# Nanobody edits against a Streptomyces DUF6233 protein

A loop proline is the landmark of this site on the DUF6233 domain-containing protein from Streptomyces. The starting nanobody gathers CDR1, CDR2 and framework side chains around it, while CDR2 also meets a second loop and CDR3 lies against a helix. All structures and outcomes here are computed, so each verdict reflects a predicted interface and no laboratory measurement.

Target sequence: MTPARAASRPRGRRCWRRTGRWRWLRWQLGQVQKRIRDLEEQERAALRWKIQPKTPTSAALLHRGDCGLYQAQIGFIDQDYALVAVTMPDIELCEACRPDIGLGQE

Starting nanobody: QVQLQESGGGLVQAGGSLRLSCAASRSLSNPIFLNWYRQPPGMQRELVATIFGDGGTEYADSVKGRFTISRDRARNTVYLQMNSLKPEDTGVYYCNAWEFDTDDRTIYDYWGQGTQVTVSS

A model of the two together, with the target as the first chain:
């Protein structure tokens, strides 16, 4: 017999259980909104390209925007730049993402 | 044609700071990226930092948190702020830029002559 803990809660109508559910729902909304933004960024990256600067042991590399080996989410270039890049002798094509396949499409 | 000119190198004690500048002879209208490379004594030139046309930056692991690349478009200048310098940072630092030329539909690769940075222990 000890209902005392229920009585010590502030203003019974706004119980911690309701407040916790509301906070949990806001947190869930935030996670969904973040996922949507992440998916939109992934989609935009898939429509563009990147050039990785040269290193002492390799020429510069052209990648698809969504390349798994060069995952930088910066320095995206559009199709017009990529079409020029594939003709440049100093720029090699990433073998993993094959940025030349589908280039000029749509 | 663009000429790149580096400045700001010199002798500095370990733990010190230097700021390198790379001035371009004209505005770069369509830069793909601008880079700082360095060549340590007796070693190959290595990429240090990149600033892309969209403003994004990337750094070599050995300089992350110590070096900052930035660009002043009004002055046609790229900077490399080097803090907490170590003797391993000694070398010749080169500025590099790639620019897409819309008229020629080509990509031009520009290099500066380099500036010496020496970090004494």
């Amino acid at each position: 017999m000890t209902p005392a803990r229920a009585a010590s809660r502030p203003r019974g109508r706004r119980c911690w259980r309701r407040t916790g559910r509301w906070r949990w729902l806001r947190w869930q909304l935030g996670q969904v909104q973040k996922r949507i933004r992440d998916l939109e960024e992934q989609e935009r990256a898939a429509l563009r390209w990147k050039i990785q600067p040269k290193t002492p042991t390799s020429a510069a590399l052209l990648h698809r925007g969504d390349c798994g080996l060069y995952q930088a989410q910066i320095g995206f270039i559009d199709q017009d730049y990529a079409l020029v890049a594939v003709t440049m002798p100093d720029i090699e094509l990433c073998e993993a993402c094959r940025p030349d396949i589908g280039l000029g499409q749509e | 044609q663009v000429q790149l000119q580096e400045s700001g190198g010199g002798l500095v004690q370990a733990g010190g700071s230097l700021r390198l500048s790379c001035a371009a002879s004209r505005s770069l209208s369509n830069p793909i990226f601008l880079n700082w490379y360095r060549q340590p004594p007796g070693m190959q030139r290595e990429l240090v930092a990149t600033i892309f046309g969209d403003g994004g930056t990337e750094y070599a692991d050995s300089v992350k948190g110590r070096f900052t690349i930035s660009r002043d478009r009004a002055r046609n200048t790229v900077y490399l702020q080097m803090n907490s310098l170590k003797p391993e940072d000694t070398g010749v630092y080169y500025c590099n830029a790639w620019e897409f030329d819309t008229d020629d539909r080509t990509i031009y690769d520009y290099w500066g002559q380099g500036t010496q940075v020496t970090v004494s222990s």

Residues are numbered sequentially along each chain, without an antibody numbering scheme. Edits are always in the binder, and each mutant is compared with the baseline, the best design up to that point.

## F33Y

This edit adds a hydroxyl to F33 in CDR1, whose ring rests against target I51 and P53. The mutant is probably disfavored by the calculation, and the baseline stays. The complex cannot be modelled with confidence, so the tyrosine's contacts are unknown. A polar group may be awkward beside these nonpolar side chains.

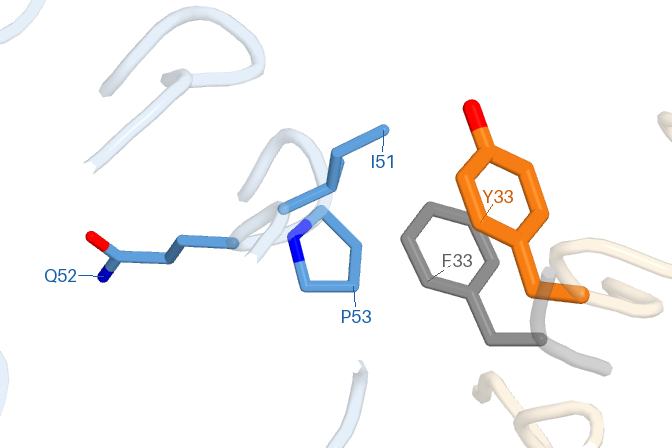
F33Y near target I51, Q52 and P53, with the old side chain in gray, the new one in orange and target residues in blue. Throughout, dashed lines are the polar contacts of just the one model drawn; some don't hold up in repeat predictions, and the text doesn't count them.

## D54S

In CDR2, D54 hydrogen-bonds to the backbone of target G75. Serine in its place is predicted to weaken binding greatly and is not kept. No reliable arrangement of the chains emerges. Shorter and uncharged, serine may be a poor substitute for a carboxylate at this stretch of backbone.

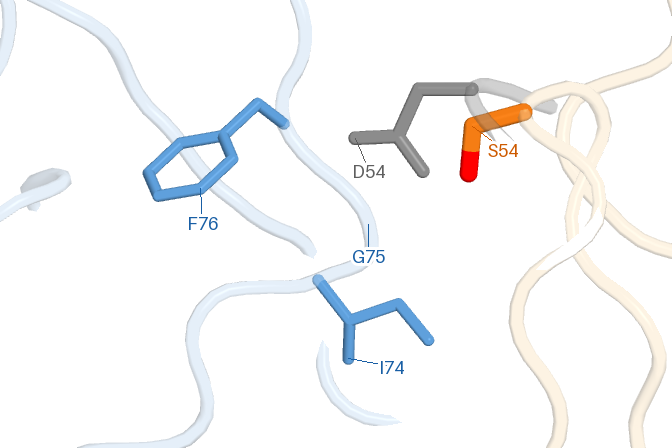
D54S beside target I74, G75 and F76.

## N30Q, F33V, F52R and G56E

Binder N30 hydrogen-bonds to target Y81, F33 covers target I51 and P53, F52 lies on target I74 and G75, and G56 grazes that same isoleucine. With all four replaced, the nanobody is predicted to bind far worse, and the baseline stands. Its placement is uncertain. Losing two aromatic rings from largely nonpolar surfaces is a plausible cause, although no single edit can be blamed.

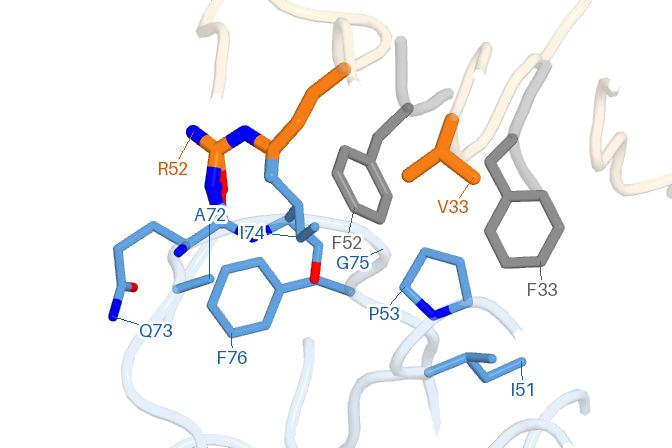
F52R and F33V with target I51, P53, I74 and G75.

## T50D and E58P

These CDR2 edits replace T50, which touches target P53, and E58, which hydrogen-bonds to target Y70 and leans on target I74. The calculation strongly disfavors the pair, and both are dropped. There is no dependable structure to inspect. Aspartate may bury a charge near the target's proline, while proline at binder position 58 cannot make glutamate's hydrogen bond and may distort the strand.

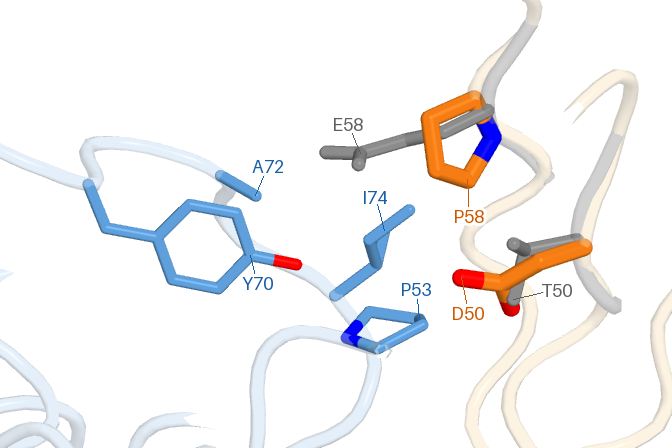
E58P and T50D laid onto the earlier design's pose, with target P53, Y70, A72 and I74.

## W98F

In CDR3, W98 sits against target A60 and I91, and the edit gives it a smaller ring. Binding is predicted to diminish sharply, so tryptophan stays. The model finds no convincing placement for the mutant. Phenylalanine lacks both the reach and the hydrogen-bond donor of the indole, and either loss could matter.

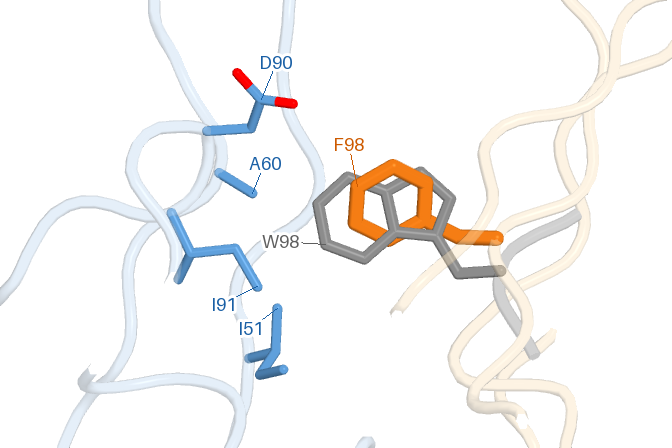
W98F among target I51, A60, D90 and I91.

## F52D and T102I

Binder F52 lies over target I74 and G75, whereas T102 in CDR3 has no lasting contact. Together these edits are predicted to strengthen binding, and the mutant becomes the baseline.

D52 stays against target I74 and hydrogen-bonds to the backbone of target G75, while I102 reaches target D80, Y81 and V84. The nanobody also shifts. Binder F33 gains target G75, W98 gains target K54, and D54 forms a salt bridge with target R48. Binder I32, Y37 and L47 leave target I51, K54 and P53, respectively. Both the backbone bond and the added nonpolar cover on the helix could help, but their shares cannot be separated.

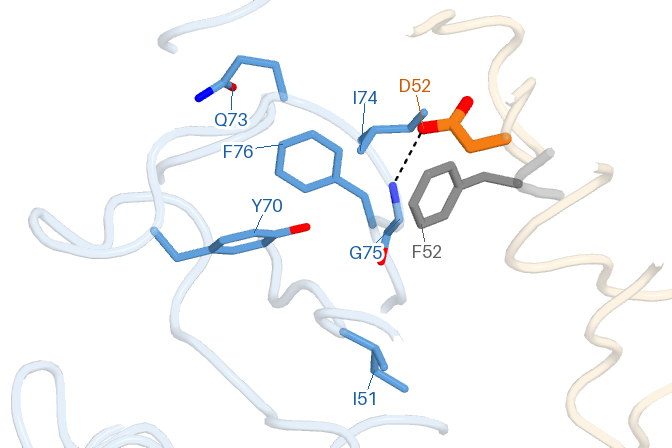
F52D with target Q73, I74, G75 and F76.

## I32V, F33M, D52N and D54E

Binder I32 touches target G75, and F33 spans target P53, I74 and G75. D52 holds the target's G75 backbone, and D54 pairs with target R48. Although each edit is fairly conservative, the mutant is predicted to bind much worse and is set aside. Its contacts cannot be assigned reliably. The fit around target G75 may depend on exact shape and charge, which these edits disturb together.

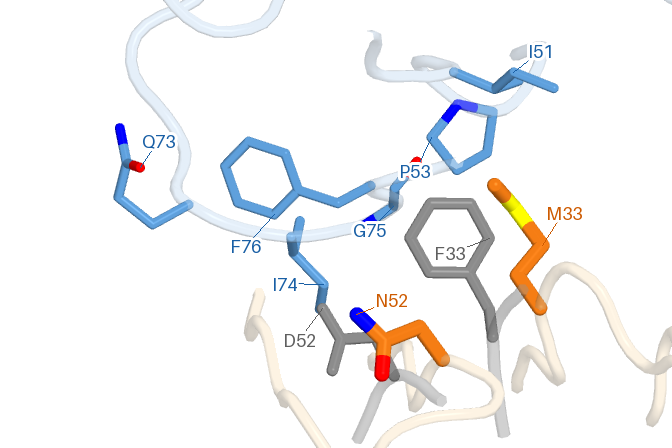
F33M and D52N near target P53, I74 and G75.

## W98Q

Glutamine replaces W98, which now contacts target P53, K54 and A60. The calculation favors this edit, and it is carried forward.

Q98 still meets target P53 and K54 and adds a hydrogen bond to that lysine's backbone. Elsewhere, binder Y37 reaches target P56, and E58 gains target A72 and a hydrogen bond to the backbone of target Q73. Binder N30 and F100 lose target Y81, and the salt bridge to target R48 disappears. Since phenylalanine fares badly here in the starting design, the benefit probably comes from the amide's hydrogen bonding more than from smaller size.

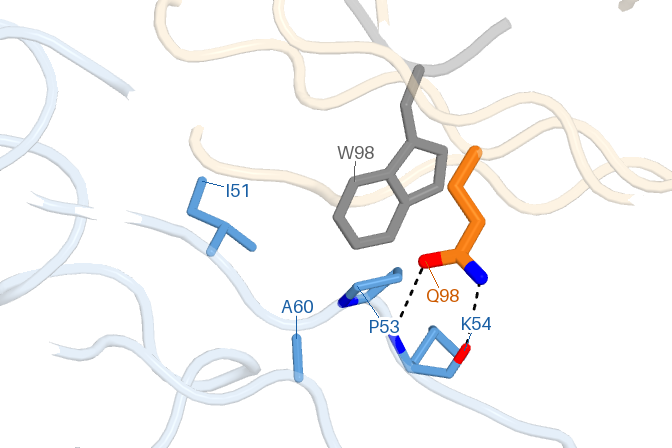
W98Q with target I51, P53, K54 and A60.

## Q98W and R105K

Q98 bonds to the backbone of target K54, while R105 in CDR3 hydrogen-bonds to target T87 and rests on target M88. Changing them to tryptophan and lysine is predicted to weaken binding severely, so the baseline holds.

The nanobody moves, with W98 against target I51 and A60 and K105 only brushing target V84 and M88. Binder F100 gains target Y81 and I107 gains target M88, but the hydrogen bonds to target K54, Q73 and T87 are gone. Reversing the favored W98Q edit likely explains much of the decline.

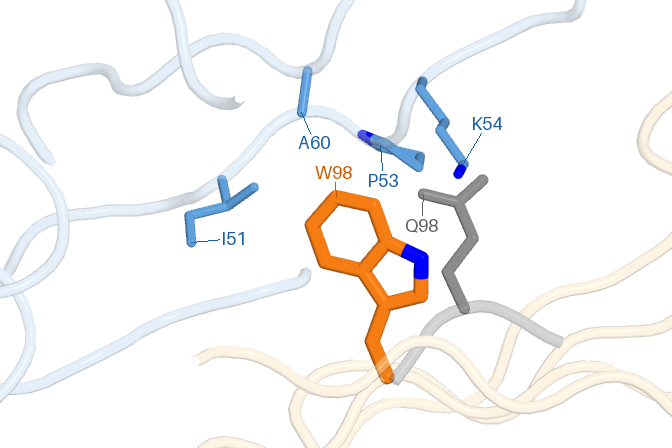
Q98W with target I51, P53, K54 and A60.

## D52M, G56V, T57W and R105D

D52 bonds to the backbone of target G75, G56 and T57 skim target I74, and R105 engages target T87 and M88. This mutant is heavily disfavored by the calculation and goes no further. The model cannot place it with confidence. Methionine cannot reproduce aspartate's hydrogen bond, the bulkier CDR2 residues may crowd the loop, and D105 may be repelled by target D90, but these remain guesses.

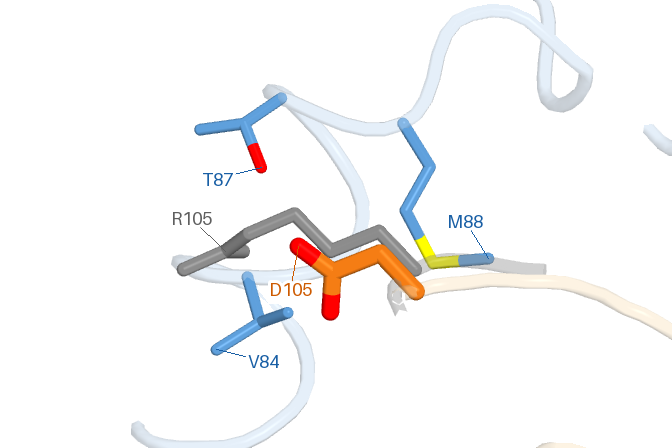
R105D laid onto the earlier design's pose, with target V84, T87 and M88.

## R105K and I107V

Both edits shorten CDR3 side chains: R105 meets target T87 and M88, and I107 lies against target D90 and I91. Predicted binding is essentially unchanged, and the baseline is retained.

K105 keeps the hydrogen bond to target T87 and contacts target V84 and M88. V107 keeps isoleucine's partners, and its backbone hydrogen-bonds to target D90. Lysine thus seems able to stand in for arginine, which points further to Q98W as the trouble in the earlier pairing.

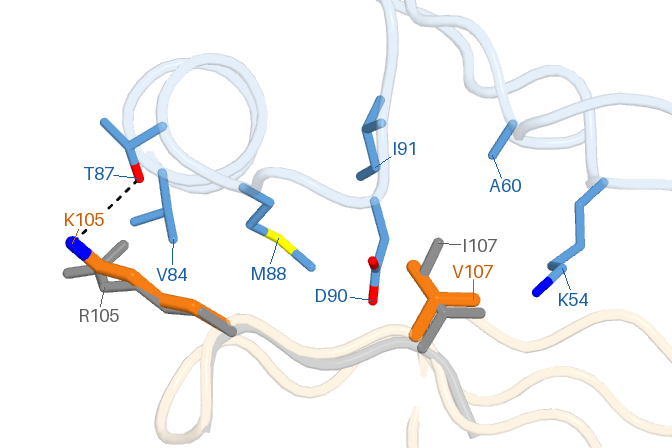
I107V and R105K with target V84, T87, M88, D90 and I91.

## F33Y, D52E, D54I and T106S

F33 nestles among target I51, P53, I74 and G75, and D52 bonds to that glycine's backbone. D54 and T106 make only glancing contact with target F76 and M88, respectively. The edits are predicted to diminish binding greatly, and none is adopted.

Y33 hydrogen-bonds to the backbone of target I51 and keeps target P53 and G75, but loses target I74. E52 preserves aspartate's contacts, I54 has no stable partner, and S106 grazes target M88 and D90. Poorer nonpolar packing at position 33 would agree with the tentative result for F33Y alone, though the other edits may contribute.

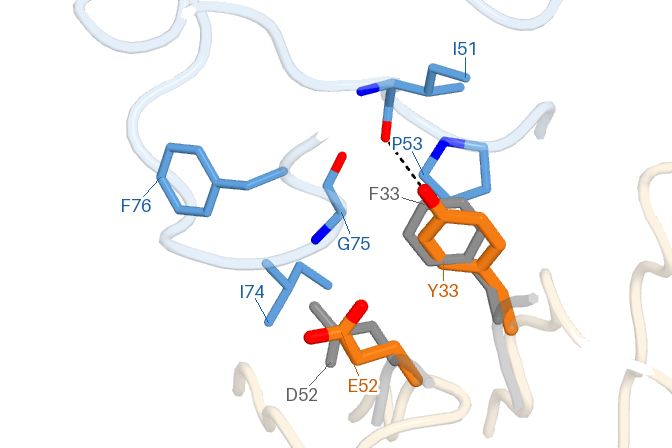
F33Y and D52E near target I51, P53, I74 and G75.

## I32F, I102M, T106R and I107V

Binder I32 has no persistent contact, I102 sits on target Y81 and V84, T106 just reaches target M88, and I107 meets target D90 and I91. The combination is predicted to boost binding, and all four edits enter the baseline.

M102 extends across target Y81, V84 and M88, R106 forms a salt bridge with target D90, and the V107 backbone hydrogen-bonds to the same aspartate. F32 finds no steady partner, although its neighbor P31 gains target I51. The charge pair and wider nonpolar contact are plausible causes, but no edit is tested alone.

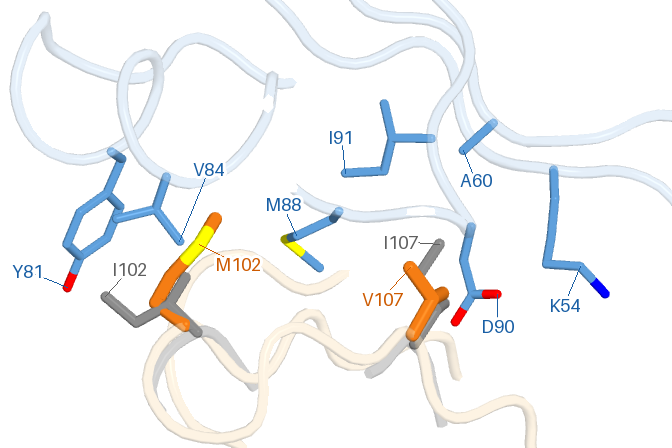
I107V and I102M with target Y81, V84, M88, D90 and I91.

## Q98Y and M102W

Aromatic rings replace Q98, which touches target P53 and K54, and M102, which covers target Y81, V84 and M88. The mutant is predicted to bind far worse and is discarded.

Y98 retains glutamine's contacts, including the backbone hydrogen bond, and W102 adds target A85, so the local contacts do not explain the result. Elsewhere, binder P31 loses target I51 and F100 loses target A60, suggesting that the added bulk unsettles nearby packing.

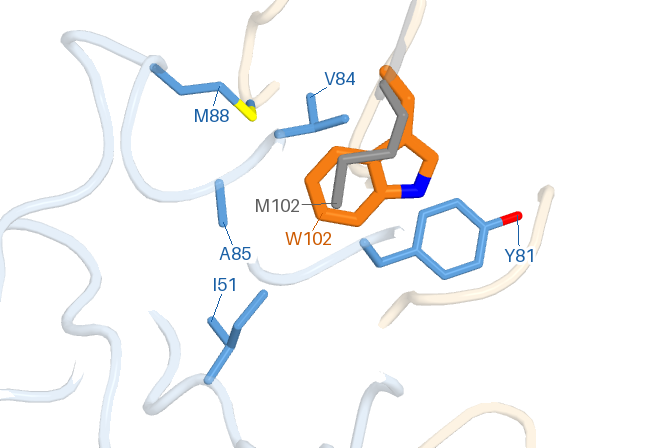
M102W with target Y81, V84, A85 and M88.

## F33I

A branched aliphatic side chain replaces the F33 ring, which bridges target I51, P53, I74 and G75. The calculation disfavors the edit, and phenylalanine remains.

I33 reaches only target P53. Binder P31 loses target I51 and F100 loses target A60 and I91, although D109 gains packing against target K54. Hydrophobicity alone appears insufficient here, probably because it takes a broad ring to span these parts of the target.

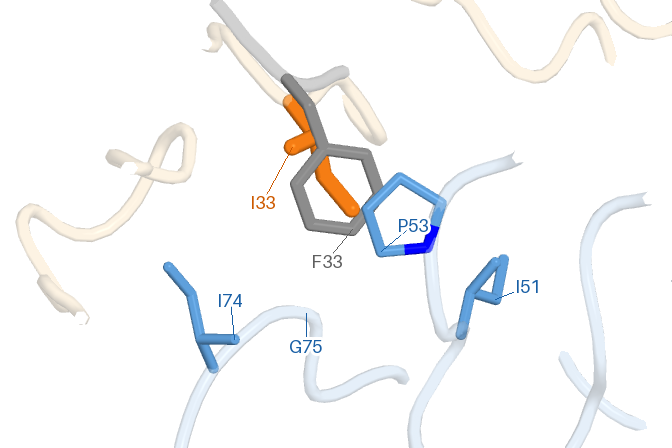
F33I among target I51, P53, I74 and G75.

## P31K, F33L, T57S and D109G

P31 fits against target I51, I77 and Y81, and F33 against target I51, P53, I74 and G75. T57 lightly touches target I74, and D109 forms a salt bridge with target K54. These edits are predicted to weaken binding markedly, leaving the baseline in place.

K31 keeps only target Y81, and L33 only target P53. S57 behaves much like threonine, G109 loses the salt bridge, and binder F100 leaves target A60. Thinner CDR1 packing and the missing charge pair probably add up.

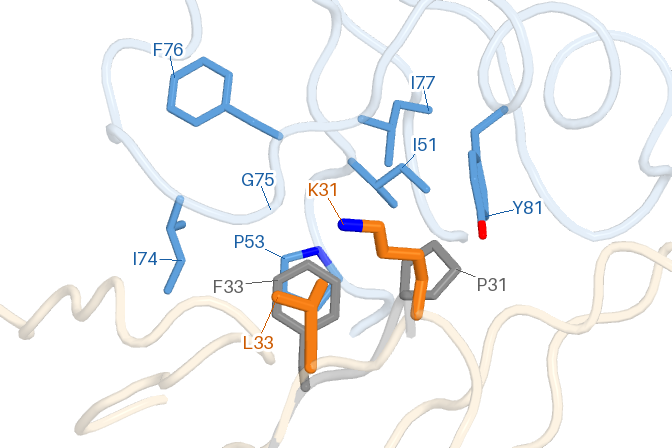
F33L and P31K with target I51, P53, I74, I77 and Y81.

## The best design and what the target wants

The best design carries I32F, F52D, W98Q, T102M, T106R and I107V. It is predicted to bind far better than the starting nanobody, and its interface is modelled with confidence.

Final sequence: QVQLQESGGGLVQAGGSLRLSCAASRSLSNPFFLNWYRQPPGMQRELVATIDGDGGTEYADSVKGRFTISRDRARNTVYLQMNSLKPEDTGVYYCNAQEFDMDDRRVYDYWGQGTQVTVSS

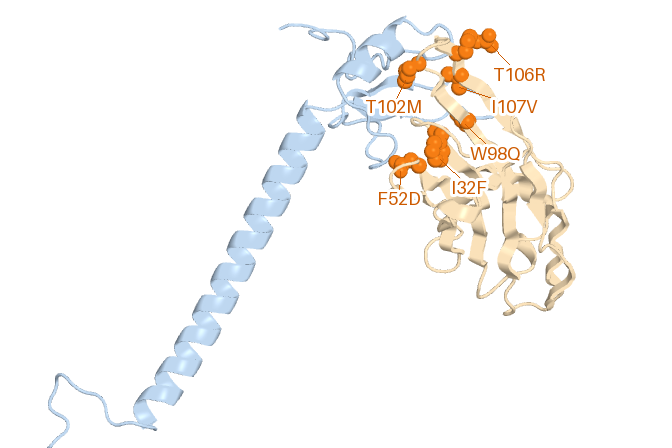
The whole final complex, with the target in pale blue, the binder in pale orange and side chains that differ from the start as orange spheres.

The predictions favor a nonpolar center bordered by hydrogen bonds to the target's loop backbones. Phenylalanine is preferred at binder position 33, where it spans target I51, P53, I74 and G75, with binder P31 and F100 also closing around I51. Glutamine at position 98, bonded to the backbone of target K54, is the only improvement shown by a single edit. Binder D52 and E58 supply polar partners for the backbone of target G75 and Q73.

Along the helix and the following loop, the favored design places flexible, nonpolar M102 over target Y81, V84 and M88, a long hydrogen-bond donor at position 105 near target T87, and aliphatic V107 against target I91. Binder R106 and D109 complement the charges of target D90 and K54. The evidence for these comes from combined edits and is less certain.

The predictions argue against isoleucine and probably tyrosine at position 33, aromatic rings in place of Q98, and D54S while that aspartate holds the target's G75 backbone. Mutants with several CDR2 edits at once are also consistently disfavored. An added local contact is no guarantee of better predicted binding, especially when neighboring residues lose theirs.